# Fitting a nanobody to a helical patch on a DUF721 protein

How does a binder cover hydrophobic side chains when charged ones lie right beside them? That is the problem posed by this site on the DUF721 domain-containing protein from Cytophaga, where a mostly helical surface mixes leucine, isoleucine and proline with lysine, arginine and glutamate. The structures and effects described here are all computed predictions, with no binding measurements behind them.

Target sequence: MYNKPERDFKRKKDSLSIGDAIENWMDQLRVRGKYKETYIIQNWEKIMGTPIAKRTTNLYIRNKKLYIHLSSAPLKHELNQSKHKVVELLNKASGDKVLEDVIFL

Starting nanobody: EVQLVESGGGLVQTGDSLRLSCAASGSSFSILLAAWFRQAPGKQRELVARVEIDDPPEYADFAKVRFTISRDTAKQTVYLQMSSLRPEDTAVYYCAVQLPGKEYWGQGTQVTVSS

Predicted starting complex, target first:
Amino acid sequence: MYNKPERDFKRKKDSLSIGDAIENWMDQLRVRGKYKETYIIQNWEKIMGTPIAKRTTNLYIRNKKLYIHLSSAPLKHELNQSKHKVVELLNKASGDKVLEDVIFL
Amino acid sequence: EVQLVESGGGLVQTGDSLRLSCAASGSSFSILLAAWFRQAPGKQRELVARVEIDDPPEYADFAKVRFTISRDTAKQTVYLQMSSLRPEDTAVYYCAVQLPGKEYWGQGTQVTVSS
């Protein structure tokens, strides 16, 4: 009497296609970039200090530009004089070249 | 590299006036917040006065009437004008400033008020 053993394989998806692997890698890069942008916004006071954070009314990133709404015209003027230094400070704090520019509104 | 140079301290008599100066150099950023602290022997460091960009100055209770903090933005210099000095004002006075992303402390200047 022959008893055939039941095959119970959990079929692991045994390969990603090359296209799937590229798409997974591209998704991880996109998520990392968004994480670095989120880090700047969530850590705004830590990075820039309380005097700037107290006077910031809105903060968002579009197309690698950080838009900074300030309630202080003197502060806005002072920071505009050194925009490139602000970009450098923010990118250094995030550990990556996340921003290309800052816009003070 | 930002450098702070404090000056104006010294030995004076009760009732005298002094003006402390704190000059910042080596940065393209403006001073956003400036403050003076003091520390007497055996005591904790305490705030004397502070000023932020576009805000009025704030003072500790002991300083409200007799001391005035001011800024010269063009020179990147902060002042503490002290009037009607008393022996209890004897302390090391420290300047502190905040620039975007960083704060700096001076080395301190001694003020001694004799009776």

Numbering is sequential along each chain and follows no antibody scheme. Substitutions are always in the nanobody, and each mutant is built on and compared with the reference, the best design so far.

## Arg50→Thr and Ile53→Val

In CDR2, Arg50 has no steady target contact, while Ile53 packs against target Arg55, Pro74 and Leu75 and makes a backbone hydrogen bond to that arginine. Predicted binding is weaker, and no reliable pose emerges. Valine may be too short for this surface, though Arg50 could also matter indirectly.

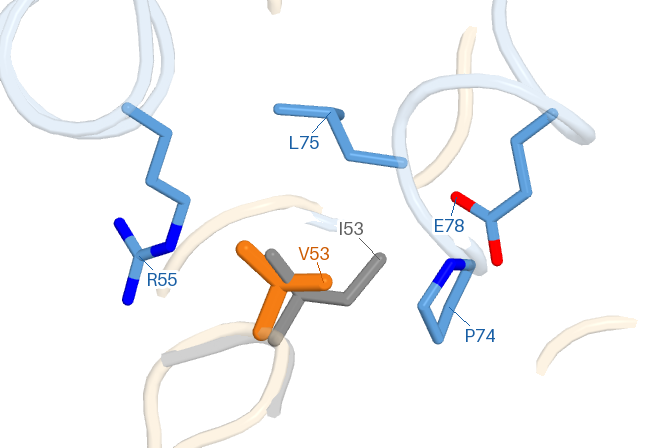
Ile53→Val near target Arg55, Pro74, Leu75 and Glu78, with the old side chain gray, the new one orange and target residues blue. In every panel, a dashed line is a polar contact in that particular model; the text follows the consensus of the predictions, so the two can differ.

## Asp54→Trp, Pro100→Trp and Gly101→Ile

Asp54 in CDR2 forms a salt bridge with target Arg55 and a hydrogen bond with target Ser72. In CDR3, Pro100 rests on target Ile52, and Gly101 hydrogen-bonds to target Met48, backbone to backbone. Computed binding goes down sharply, leaving the complex uncertain. Lost charge pairing and added bulk are both plausible causes.

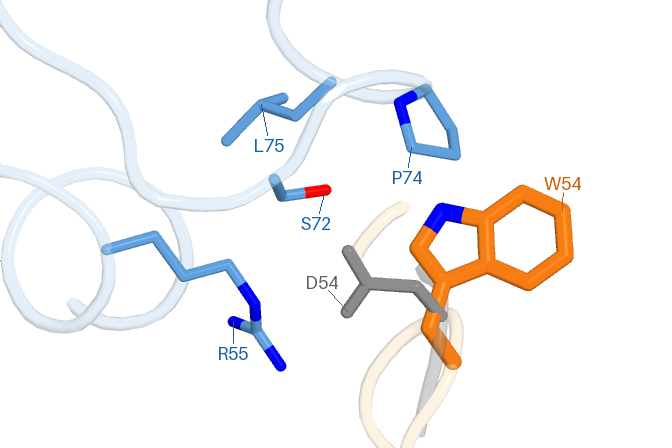
Asp54→Trp beside target Arg55, Ser72, Pro74 and Leu75.

## Leu33→Phe, Asp54→Asn and Gly101→Asn

Leu33 in CDR1 touches target Pro51, Asp54 pairs with target Arg55, and Gly101 bonds to the backbone of target Met48. This mutant is expected to be a much weaker binder and has no dependable pose. Asparagine keeps aspartate's shape without its charge, and at position 101 it may crowd a close backbone approach. Neither effect is isolated.

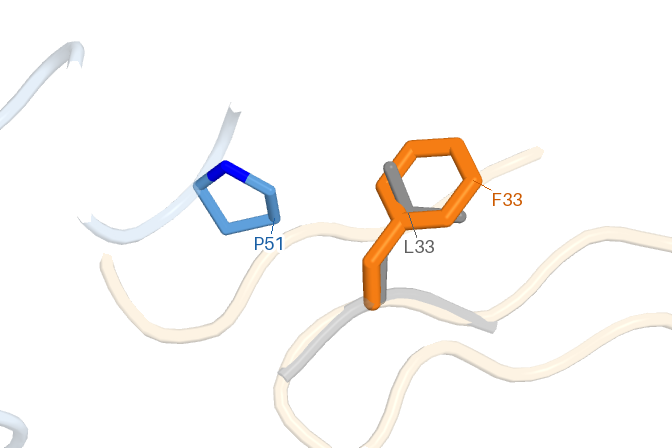
Leu33→Phe next to target Pro51.

## Ser30→Tyr, Pro100→Arg and Gly101→Met

Ser30 in CDR1 touches and hydrogen-bonds to target Glu78, while Pro100 and Gly101 meet target Ile52 and Met48, respectively. The combination is computed to be highly unfavorable, and its placement is unresolved. Arginine may bring a charge onto hydrophobic surface, and methionine removes glycine's backbone freedom.

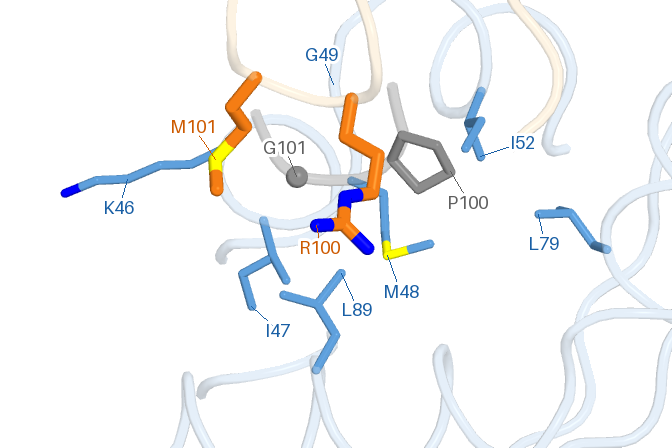
Pro100→Arg and Gly101→Met near target Ile47, Met48, Ile52 and Leu89.

## Leu32→Arg and Leu33→Val

Leu32 in CDR1 covers target Pro51, Ile52 and Leu75, and Leu33 shares the proline. Predicted binding is far weaker, with no trustworthy pose. Arginine would probably shed water here without finding adequate polar partners, and valine shortens the neighboring contact.

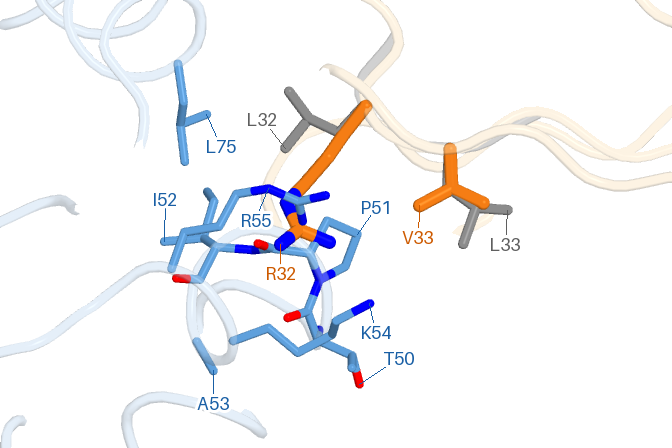
Leu32→Arg and Leu33→Val near target Pro51, Ile52, Arg55 and Leu75.

## Phe29→Arg and Leu32→Tyr

Phe29 in CDR1 lies against target Ser82, Lys85 and Val86, and Leu32 against target Pro51, Ile52 and Leu75. The pair is expected to reduce affinity greatly, and the nanobody cannot be placed with confidence. Arginine could repel target Lys85, while tyrosine's rigid ring may not fit leucine's space.

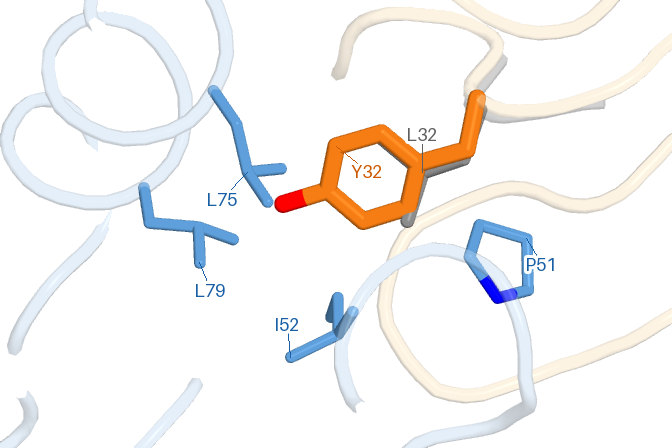
Leu32→Tyr among target Pro51, Ile52, Leu75 and Leu79.

## Asp55→Glu and Pro100→Met

Asp55 in CDR2 forms salt bridges with target Lys54 and Arg55, and Pro100 touches only target Ile52. Computed binding goes up substantially, and this mutant becomes the reference.

Glu55 keeps the salt bridges, while Met100 reaches target Met48 and Leu89 as well as Ile52. A flexible, nonpolar chain filling this hydrophobic patch is the likeliest explanation, although the substitutions are not tested apart. Elsewhere, nanobody Glu52 gains packing against target Pro51 and Arg55, and nanobody Gln98 bonds to the backbone of target Thr50. The nanobody loses Ser30's packing and Gly101's hydrogen bond.

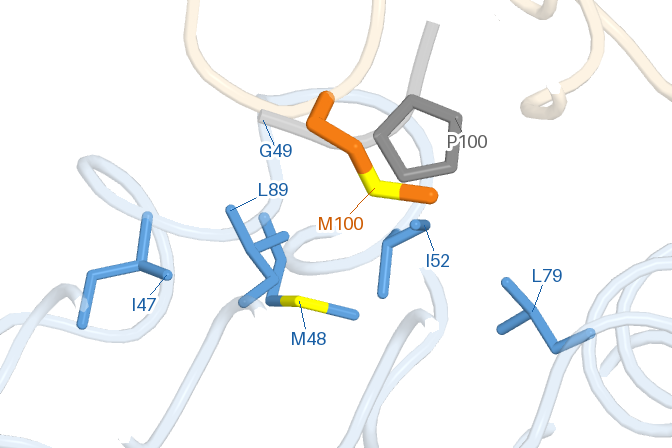
Pro100→Met near target Met48, Ile52, Leu79 and Leu89.

## Ser30→Thr and Asp54→Ser

Ser30 hydrogen-bonds to target Glu78, and Asp54 engages target Arg55 and Ser72. A much weaker binder is expected, and the pose is unreliable. Threonine retains a hydroxyl, but serine cannot form a salt bridge, so suspicion falls mainly on position 54.

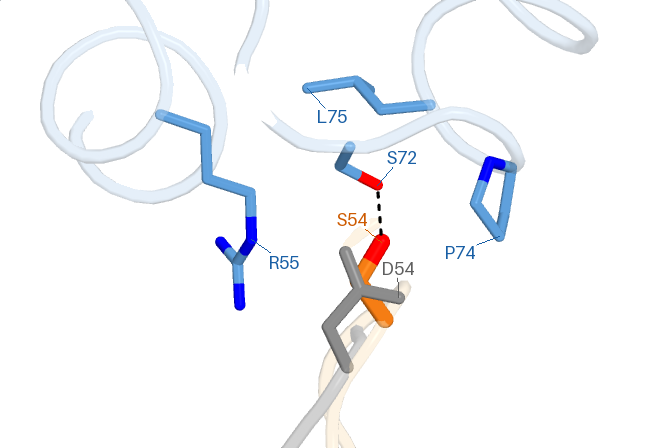
Asp54→Ser beside target Arg55, Ser72 and Pro74.

## Ser30→His, Leu33→Phe and Leu99→Val

Ser30 bonds to target Glu78, Leu33 touches target Pro51, and Leu99 in CDR3 has no lasting target contact. Together the substitutions are computed to be favorable, and all are carried into the new reference.

His30 keeps the hydrogen bond and also packs against the glutamate, Phe33 spans target Pro51 and Ile52, and Val99 stays out of contact. Nanobody Leu32 leaves its hydrophobic partners for target Glu78, which nanobody Ile53 now touches too. Broader coverage by the rings may explain the gain. Phe33 also appears in an earlier, unfavorable mutant, suggesting that the asparagines at 54 and 101 were the trouble there.

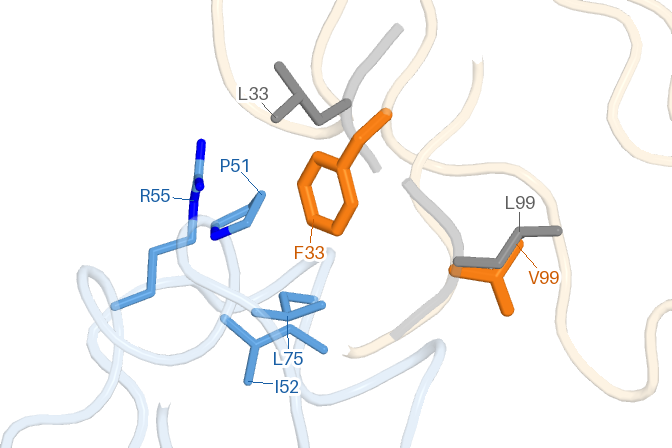
Leu33→Phe and Leu99→Val with target Pro51, Ile52, Arg55 and Leu75.

## Phe33→Trp and Glu52→Trp

Phe33 covers target Pro51 and Ile52, while Glu52 in CDR2 forms salt bridges with target Lys54 and Arg55. Computed binding goes down. Trp33 only grazes the proline, and Trp52 spreads over target Pro51, Ile52, Arg55 and Leu75. The new packing apparently cannot repay the loss of the salt bridges and the phenylalanine's fit.

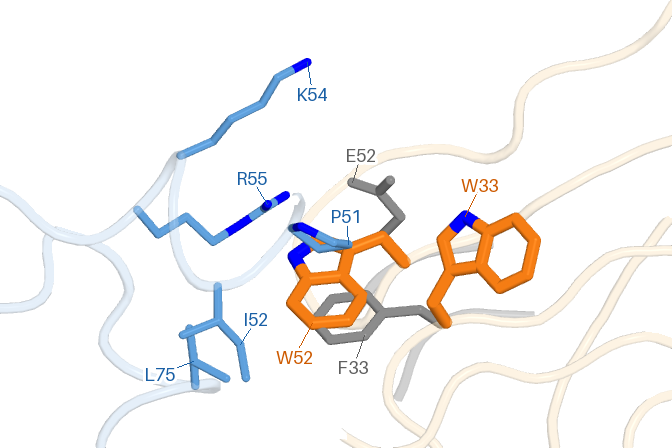
Glu52→Trp and Phe33→Trp near target Pro51, Ile52, Lys54 and Arg55.

## Phe33→Ile, Asp54→Ser and Glu55→Arg

Phe33 sits on target Pro51 and Ile52, and both Asp54 and Glu55 pair with target Arg55. Predicted binding is much weaker, without a settled pose. Removing one negative charge and reversing another probably makes CDR2 a poor partner for this basic patch, and isoleucine offers less surface than a ring.

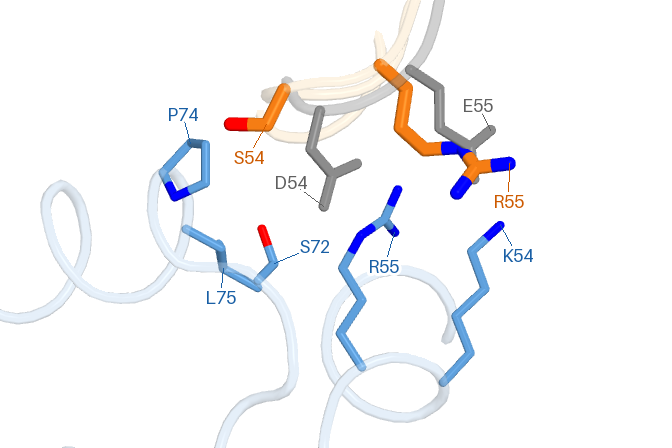
Asp54→Ser and Glu55→Arg near target Lys54, Arg55 and Ser72.

## Ser28→Pro and Phe33→Leu

Ser28 in CDR1 touches target Lys85, and Phe33 meets target Pro51 and Ile52. These substitutions are expected to reduce affinity. Pro28 keeps the lysine contact, but Leu33 reaches only target Pro51. Nanobody Leu32 returns to its original partners, and nanobody Ile53 loses target Pro74 and Glu78. This suggests that the ring at 33 helps position its neighbors, though proline may also constrain the loop.

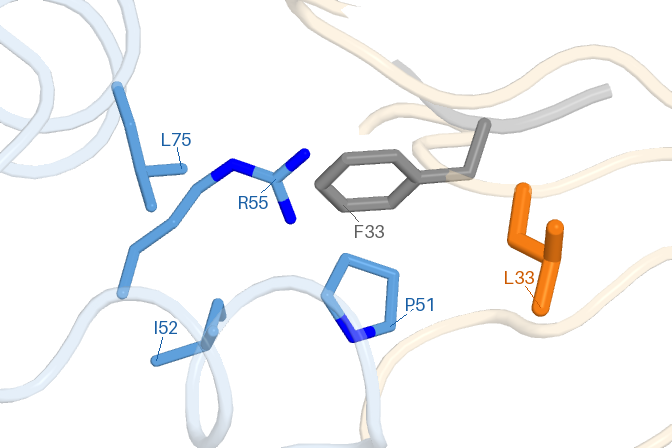
Phe33→Leu near target Pro51, Ile52 and Leu75.

## Ile53→Trp and Gln98→Ser

Ile53 packs against target Pro74, Leu75 and Glu78, and Gln98 in CDR3 now lies on target Pro51. The result is computed to be very unfavorable, with no credible pose. Tryptophan may overfill isoleucine's space, while serine may fall short of the proline.

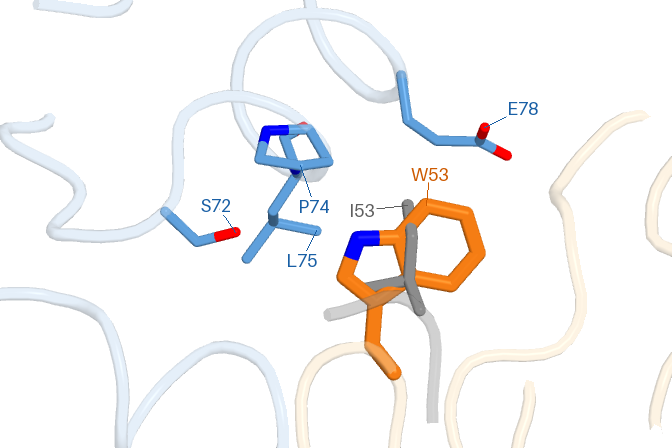
Ile53→Trp beside target Ser72, Pro74, Leu75 and Glu78.

## Leu32→His and Asp54→Asn

Leu32 leans on target Glu78, and Asp54 holds target Arg55 and Ser72. Computed binding drops steeply, and the arrangement of the chains is uncertain. Once more, a neutral residue at 54 accompanies a large loss, although a polar ring at 32 could contribute.

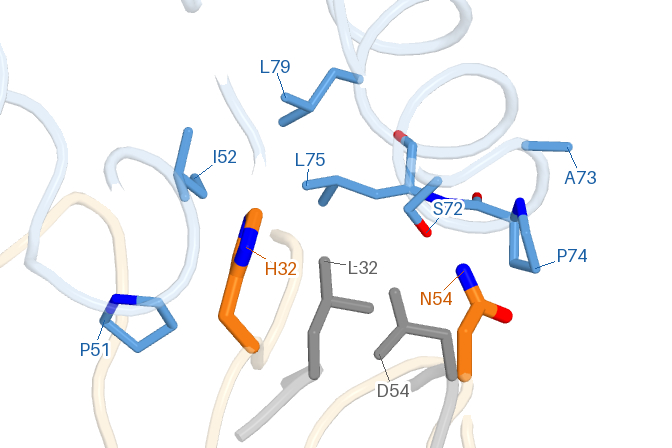
Asp54→Asn and Leu32→His near target Pro51, Ser72, Pro74 and Leu75.

## Phe29→Leu, Leu32→Met and Ile53→Val

Phe29 meets target Ser82, Lys85 and Val86, while Leu32 and Ile53 flank target Glu78, the isoleucine also touching target Pro74 and Leu75. This mutant is expected to bind far more weakly and yields no reliable pose. All the replacements are hydrophobic, so size and shape probably matter as well as chemical class.

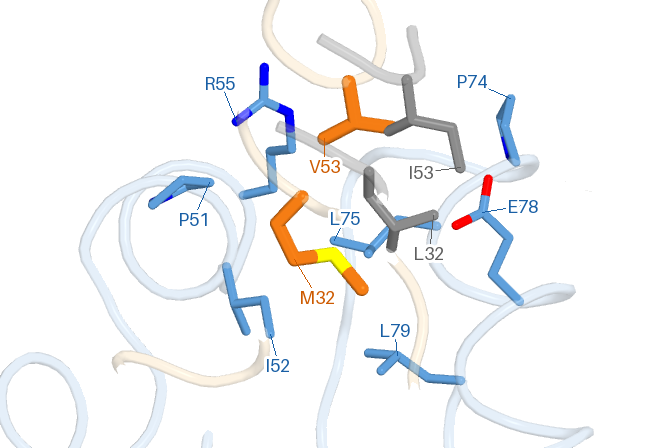
Leu32→Met and Ile53→Val near target Pro74, Leu75, Glu78 and Leu79.

## Glu52→Asp and Ile53→Asn

Glu52 pairs with target Lys54 and Arg55, and Ile53 covers target Pro74, Leu75 and Glu78. A large reduction in affinity is expected, with the pose left in doubt. Aspartate keeps the charge but may lack the reach, and asparagine puts a polar amide against largely nonpolar surface.

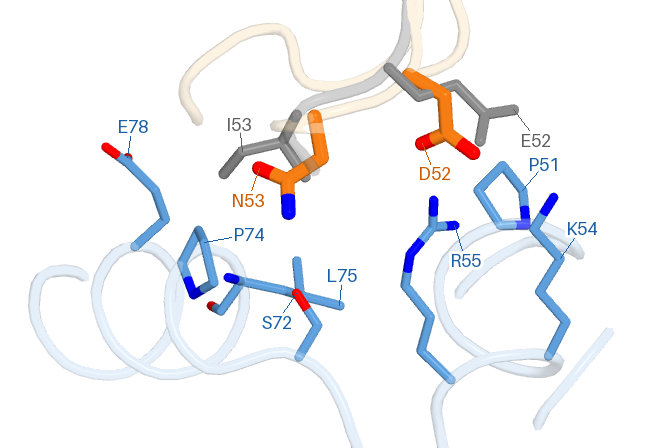
Glu52→Asp and Ile53→Asn near target Lys54, Arg55, Pro74 and Leu75.

## Glu52→Asn and Ile53→Met

Again, Glu52 starts with salt bridges to target Lys54 and Arg55, and Ile53 with packing on target Pro74, Leu75 and Glu78. Predicted binding is weaker. Asn52 merely brushes the arginine, and Met53 retains the proline and leucine but not the glutamate. The loss is milder than for the preceding mutant, perhaps because position 53 stays hydrophobic.

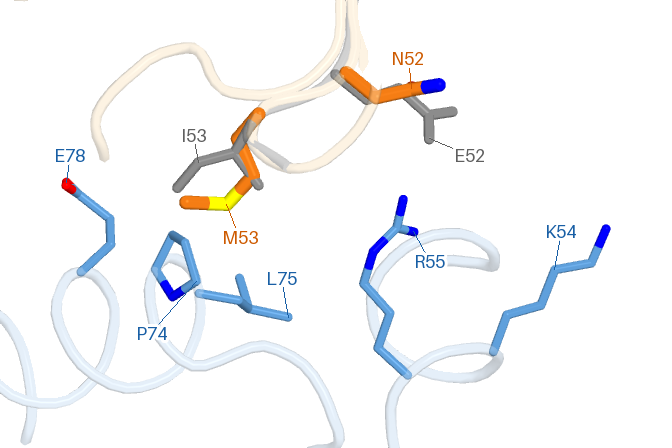
Ile53→Met and Glu52→Asn near target Lys54, Arg55, Pro74, Leu75 and Glu78.

## Ser28→Gln and Pro57→Thr

Ser28 rests against target Lys85, and Pro57 in CDR2 makes no steady target contact. The pair is expected to enhance affinity, and both substitutions are kept. Gln28 engages the lysine through a backbone hydrogen bond, which may help. Thr57 remains away from the target, so contacts do not explain any part it plays.

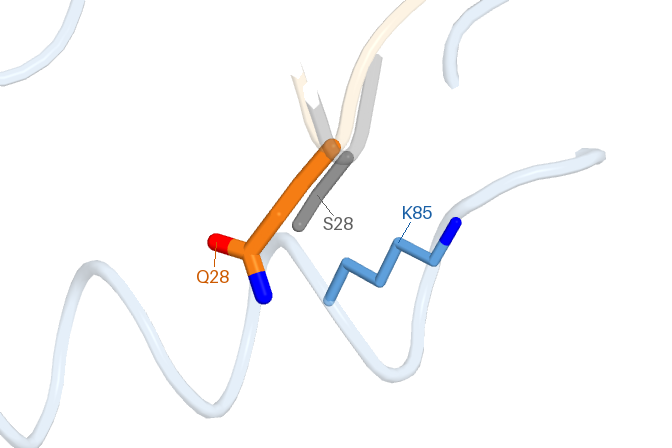
Ser28→Gln beside target Lys85.

## The resulting design

This last mutant is the best overall, with a confidently modelled interface and much stronger predicted binding than the starting nanobody. It carries Ser28→Gln, Ser30→His, Leu33→Phe, Asp55→Glu, Pro57→Thr, Leu99→Val and Pro100→Met.

Final nanobody: EVQLVESGGGLVQTGDSLRLSCAASGSQFHILFAAWFRQAPGKQRELVARVEIDEPTEYADFAKVRFTISRDTAKQTVYLQMSSLRPEDTAVYYCAVQVMGKEYWGQGTQVTVSS

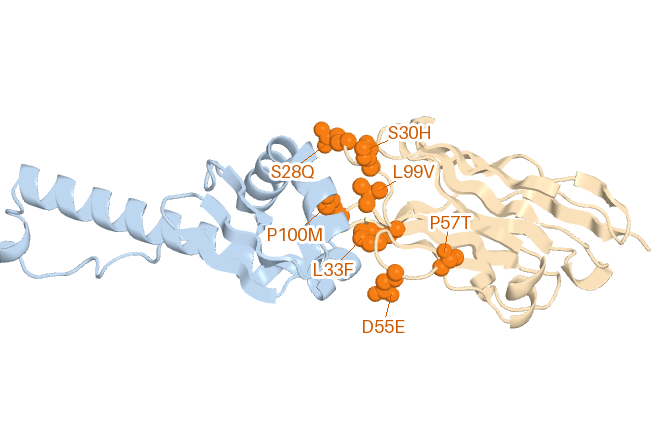
The final complex, with the target pale blue, the nanobody pale orange and side chains that differ from the start as orange spheres.

## What this target wants from a binder

The predictions favor an acidic CDR2, with Glu52 facing target Lys54 and Arg55, Asp54 joining target Arg55 and Ser72, and Glu55 also pairing with the arginine.

They also favor closely fitted hydrophobic side chains. Met100 covers target Met48, Ile52 and Leu89, Phe33 covers target Pro51 and Ile52, and Ile53 covers target Pro74 and Leu75. Phe29 lies along target Ser82, Lys85 and Val86, and Leu32 against target Glu78.

Around this packing, the preferred design has His30 hydrogen-bonding to target Glu78, Gln28 bonding to target Lys85 and Gln98 resting on target Pro51. Gly101 makes a backbone hydrogen bond, now with target Ile47.

The predictions discourage neutralizing or reversing the CDR2 charges, putting arginine or tryptophan at the hydrophobic contacts, and replacing Phe29, Leu32, Ile53 or Gly101. Because every mutant combines substitutions, these preferences are inferences from recurring patterns, and no single residue's contribution is established.